The starting design was a 93-residue minibinder, modelled with two helices and the loop between them against the phosphocarrier protein HPr from Eubacteriales. The structures and binding changes described here all come from computational prediction, not measurement.

Target sequence: MQETFEFVVSNPMGLHANIADQLARTASLYQSDFTLNYDGRTVNLKSVMGVISLGVPQKARLSIVVSGDDAKAGIAALTKKIQELAL

Starting binder sequence: SDQEILDRFKALEKEVAKDLIKFLGFDPNADLSDFPPVDSVEDAEEQLRKFRRAAVESMEFVEREKGTADDPEQQRLKKQVEDRFDAMEALLQ

The binder's first helix gathered A17, L20 and I21 around target M49, and its L24 lay against target A17. In the loop, binder F26, L32, F35 and P36 added nonpolar contacts, while D34 hydrogen-bonded to target N44. The second helix ran from target D39 and R41, past I52 and S53, to M13, H16 and N18.

The first candidate combined F26L with K50R and was predicted to bind better. In the binder's loop, leucine kept the phenylalanine's contacts with target D21 and V48 but gave up A17, M49 and I52, while binder F35 now reached target M49. On the second helix, arginine kept the lysine's salt bridge to target D39 and also packed against that residue, though it remained near the positive R41. Its broad charged group may suit the aspartate, but the credit could not be divided. Both replacements were carried forward.

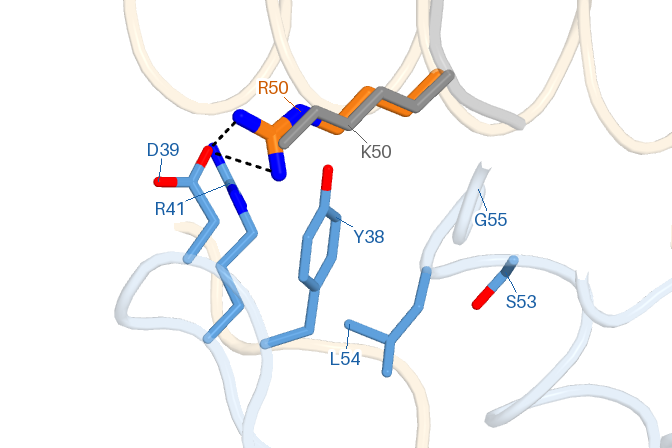
K50R near target D39 and R41, with the old side chain in gray, the new one in orange and target residues in blue. Only one of the repeated predictions is pictured each time, with dashes for its possible hydrogen bonds; some don't hold up in repeat predictions, and the text doesn't count them.

F61G, on the second helix, was predicted to be harmless, with no clear gain. The phenylalanine had rested on target M13, H16 and N18, whereas glycine only grazed M13. Removing a whole ring at so little cost suggested that it had contributed little. The best design so far stayed as it was.

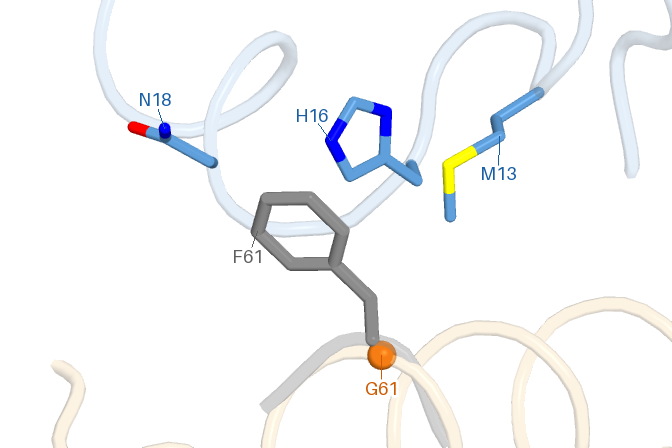
F61G with target M13, H16 and N18.

Replacing binder F51 with isoleucine, F51I, was predicted to destabilize the complex severely. The phenylalanine had packed from the second helix against target M49 and S53. The variant gave no reliable bound arrangement, so its contacts could not be read. A smaller, branched side chain may be a poor substitute for a flat ring here.

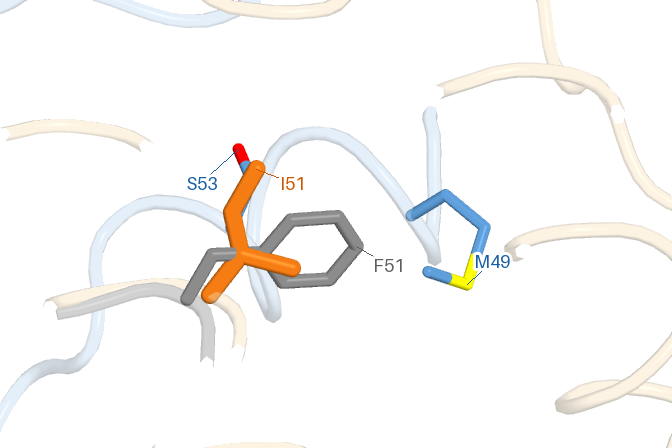
F51I with target M49 and S53.

Together, A30L and F61H were predicted to be helpful. In the loop, leucine made a real contact with target V48, which alanine had hardly reached, and binder L26 let go of that valine. Histidine at 61 stayed on target M13 and H16 but left N18. A longer nonpolar side chain plausibly suited the valine, and a polar ring the partly polar patch, though neither was tested alone. This pair joined the best design so far.

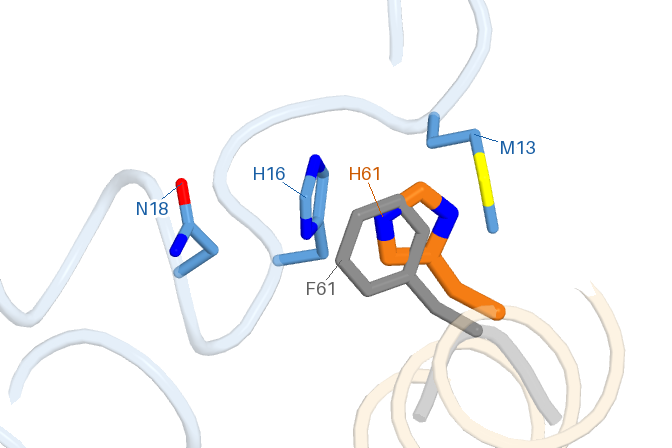
F61H with target M13, H16 and N18.

E46V was predicted to leave binding about the same and was not kept. The glutamate, on the second helix, had lain against target R41, while valine found no lasting partner. Elsewhere, binder P36 gained a contact with target S53 and binder P37 a backbone hydrogen bond to target R41, but binder D34 lost its bond to target N44. These shifts may have offset one another.

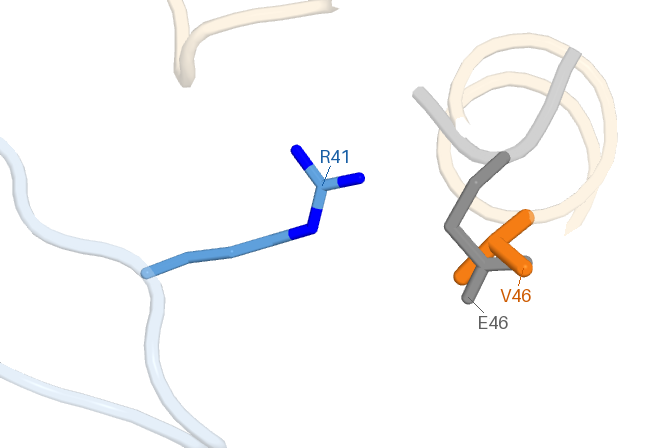
E46V with target R41.

The candidate carrying A54H was predicted to bind worse. Alanine had sat against target I52 in the middle of the second helix. Histidine added contacts with target H16 and G55 and a hydrogen bond to the backbone of L15. However, binder S58 lost its bond to the backbone of target A17, and binder H61 left target H16. The larger side chain probably gained its contacts at its neighbours' expense.

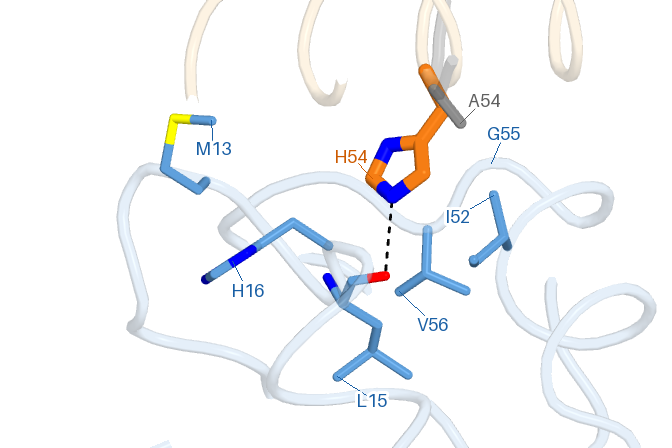
A54H with target L15, H16, I52 and G55.

L32W paired with E46Y was predicted to be harmful. The loop leucine had packed on target M49, but tryptophan only brushed M49 and S47. Tyrosine at 46 stayed against target R41 and hydrogen-bonded to D39. Binder D31 gained a backbone bond to target S47, yet binder I21 lost target M49, and binder D34 lost its bond to target N44 and its contact with S47. The bulky tryptophan may have unsettled the loop, although the tyrosine could also have contributed.

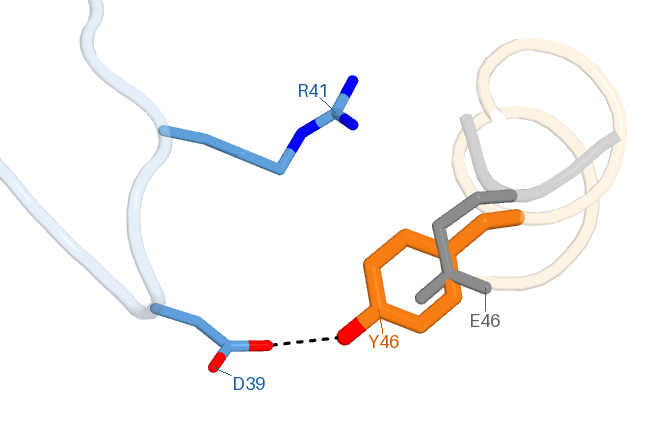
E46Y with target D39 and R41.

With Q47E, the complex was predicted to be strongly destabilized. The glutamine, on the second helix, had hydrogen-bonded to the backbone of target S53, which glutamate scarcely touched. The two side chains are similar in shape, but an amide can donate a hydrogen bond to a backbone carbonyl and a charged carboxylate cannot. That difference is a likely explanation.

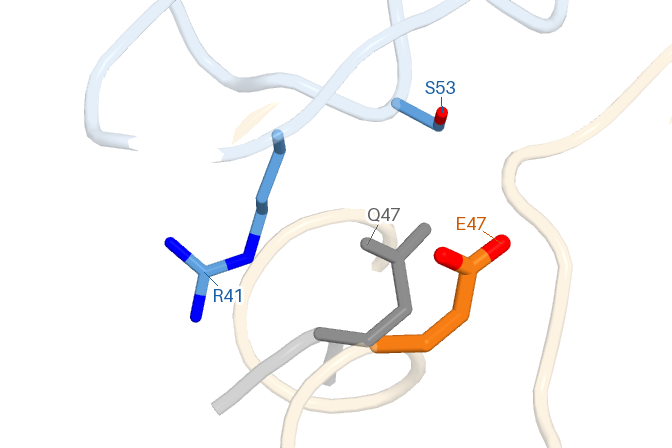
Q47E with target R41 and S53.

A candidate with P36L and R50L was predicted to bind far worse. The loop proline had rested on target V43 and L54, and the arginine had formed the salt bridge to target D39. No dependable placement emerged for the variant. Leucine supplies neither proline's backbone rigidity nor arginine's charge, so either loss, or both, could have been responsible.

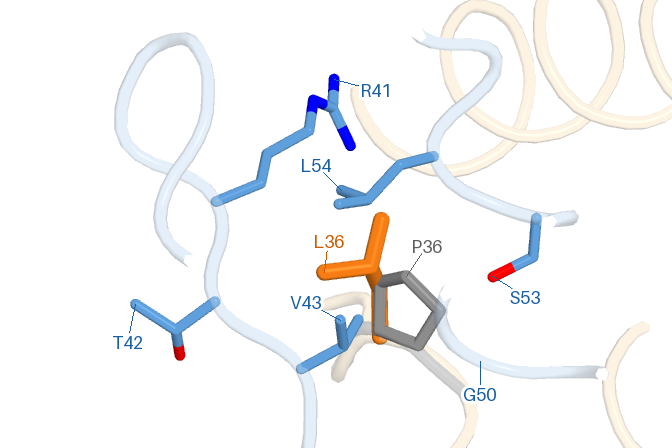
P36L with target R41, V43 and L54.

D34Y was predicted to destabilize the complex. Like the aspartate it replaced in the loop, tyrosine lay against target N44 and S47, but the hydrogen bond to N44 was gone. This polar patch seemed to prefer a short hydrogen-bond acceptor to a large ring.

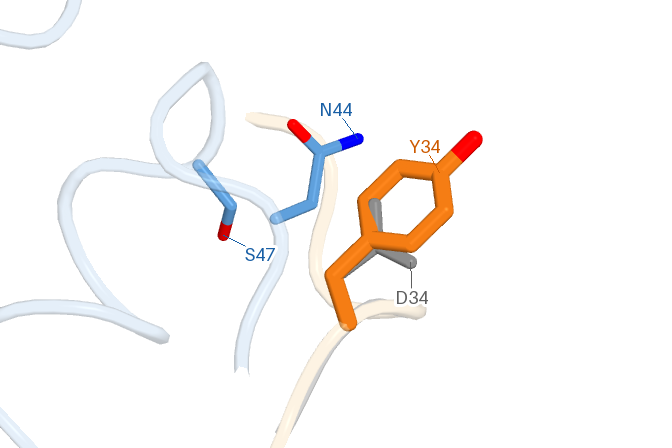
D34Y with target N44 and S47.

The combination of R50F and E57M was predicted to be very harmful. Phenylalanine at 50 packed on target R41 and L54, but gave up the arginine's salt bridge to D39. Further along the second helix, methionine settled against target M13, which glutamate had only skimmed. The missing charge pair was the more obvious suspect, though the two effects could not be separated.

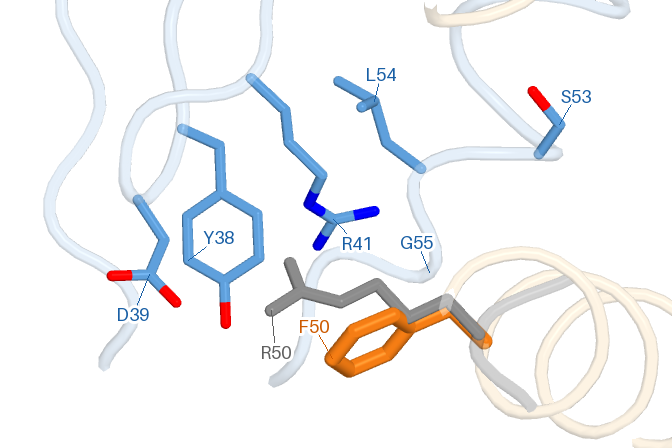
R50F with target D39, R41 and L54.

Reversing a charge on the second helix with D43K was predicted to be neutral, and the replacement was not adopted. The aspartate had made only marginal contact with target R41, and lysine had no persistent partner. Binder Q47 picked up a hydrogen bond to target R41. In this design, the charge at 43 apparently mattered little.

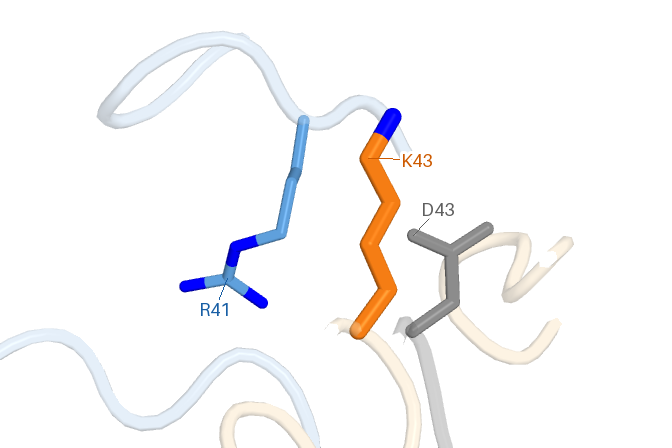
D43K with target R41.

For F35L, the prediction was worse binding. The loop phenylalanine had spanned target M49 and S53, whereas leucine reached only M49. Binder Q47 again gained a hydrogen bond to target R41, without rescuing the candidate. The ring's greater reach was probably useful here.

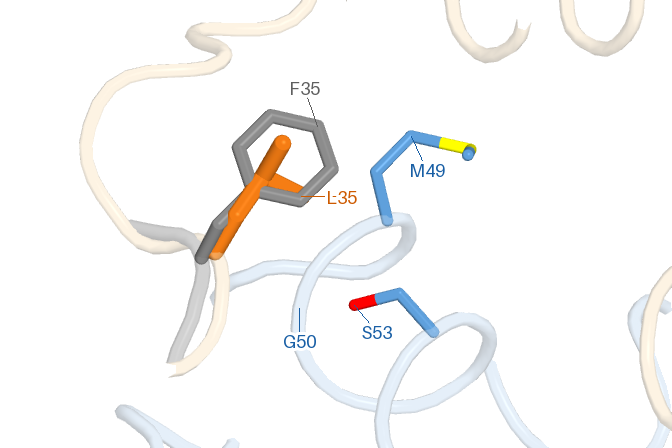
F35L with target M49, G50 and S53.

L24M and S58T, made together, were predicted to destabilize the complex greatly. On the first helix, residue 24 moved from target A17 to I52. On the second, threonine packed against target A17 but lost the serine's hydrogen bond to its backbone. Threonine also has a hydroxyl, so its extra methyl group may have spoiled the geometry, but the methionine's share remained unknown.

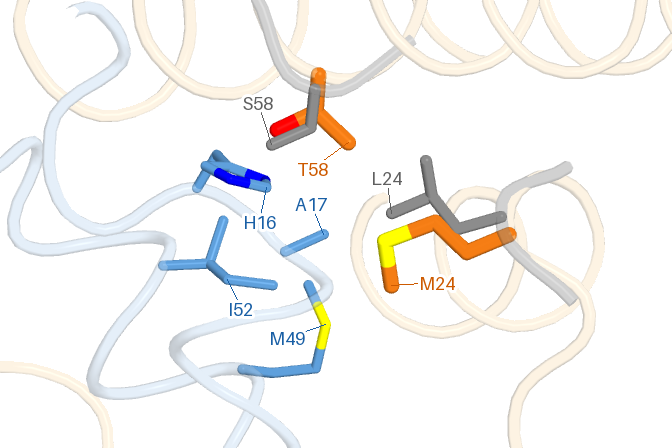
L24M and S58T with target A17 and I52.

E57V on its own was predicted to bind far better. Valine packed against target M13, where glutamate had made little contact, and binder S58 now packed against target A17 as well. A nonpolar side chain is likely a better neighbour for methionine than a carboxylate. Methionine at 57 had also reached target M13, which suggested, without proving, that the earlier pair had suffered from R50F. The valine became part of the best design so far.

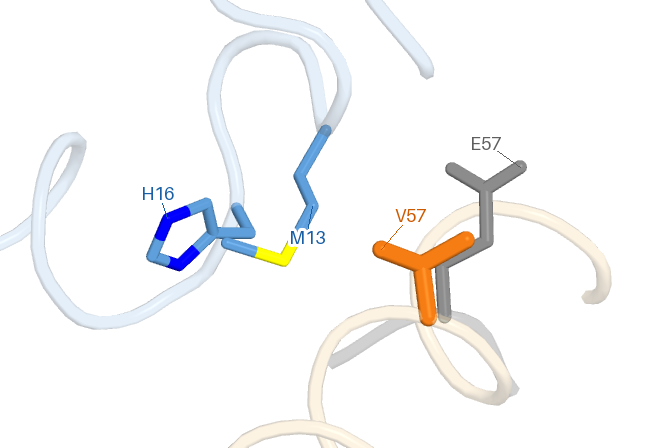
E57V with target M13 and H16.

Combining A54I with V57E was predicted to be highly harmful. Isoleucine extended the alanine's contact with target I52 to L15, H16 and G55, while the restored glutamate largely lost touch with target M13. Contacts also shifted elsewhere, with binder Q47 and R53 gaining hydrogen bonds and binder E46 leaving target R41. Undoing the valine could explain much of the decline, so any crowding by isoleucine remained uncertain.

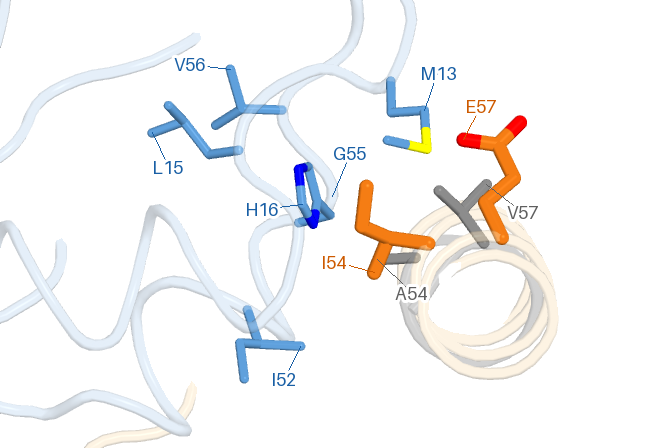
A54I and V57E with target M13, L15, H16, I52 and G55.

A54G was predicted to stabilize the complex. Glycine only lightly touched target I52, where alanine had packed, and G55. Yet binder F51 gained a backbone-to-backbone hydrogen bond with target S53, and binder Q47 packed against target R41. Binder D43 exchanged a backbone bond to that arginine for a salt bridge, while binder P36 lost target L54. Removing the methyl group may have let the helix settle closer, consistent with the poorer predictions for both candidates with larger residues here. The glycine was kept.

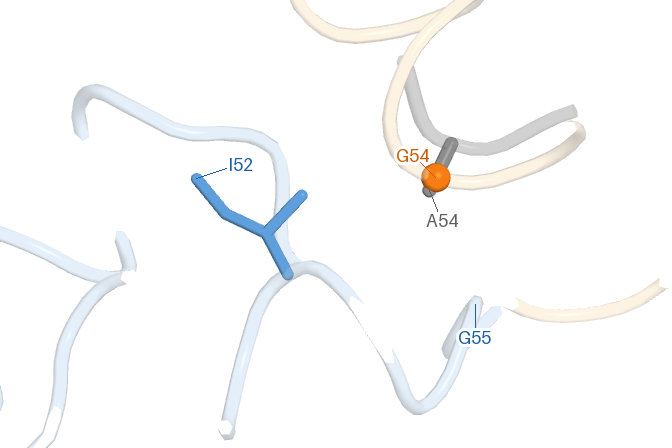
A54G with target I52 and G55.

That candidate was the best overall. It carried F26L, A30L, K50R, A54G, E57V and F61H, had a confidently modelled interface, and was predicted to bind far better than the starting design.

Final binder sequence: SDQEILDRFKALEKEVAKDLIKFLGLDPNLDLSDFPPVDSVEDAEEQLRRFRRGAVVSMEHVEREKGTADDPEQQRLKKQVEDRFDAMEALLQ

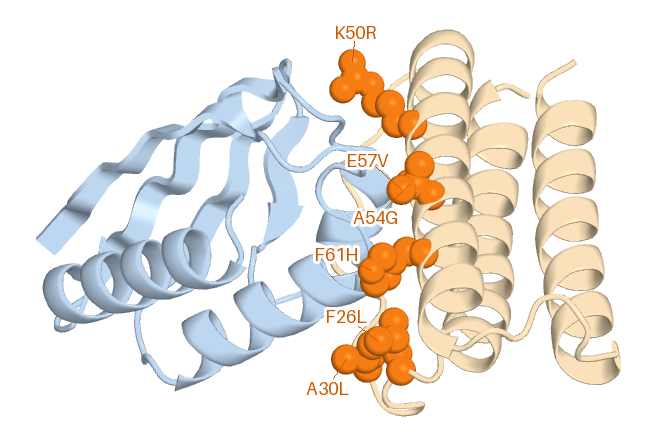
The whole final complex, with the target in pale blue, the binder in pale orange and side chains that differ from the start as orange spheres.

For this target, the predictions favor nonpolar cover around its M49, supplied by binder A17, L20, I21 and L32, with aromatic rings at binder 35 and 51 spanning target M49 and S53. They also favor valine at binder 57 against target M13 and minimal bulk at binder 54, facing target I52. Among polar contacts, they favor glutamine at binder 47 for the backbone of target S53 and aspartate at binder 34 for target N44. Arginine at binder 50 for target D39, serine at 58 for the backbone of target A17, proline at 36 and leucines at 26 and 30 also appear useful, though each was changed only in a pair.

Binder positions 43, 46 and 61 tolerated very different side chains. The changes the predictions discourage are an acid at binder 47 or 57, a large residue at 54, swapping the rings at 35 or 51 for aliphatic side chains, and trading the polar partners of target N44 and, less certainly, D39 for hydrophobic bulk.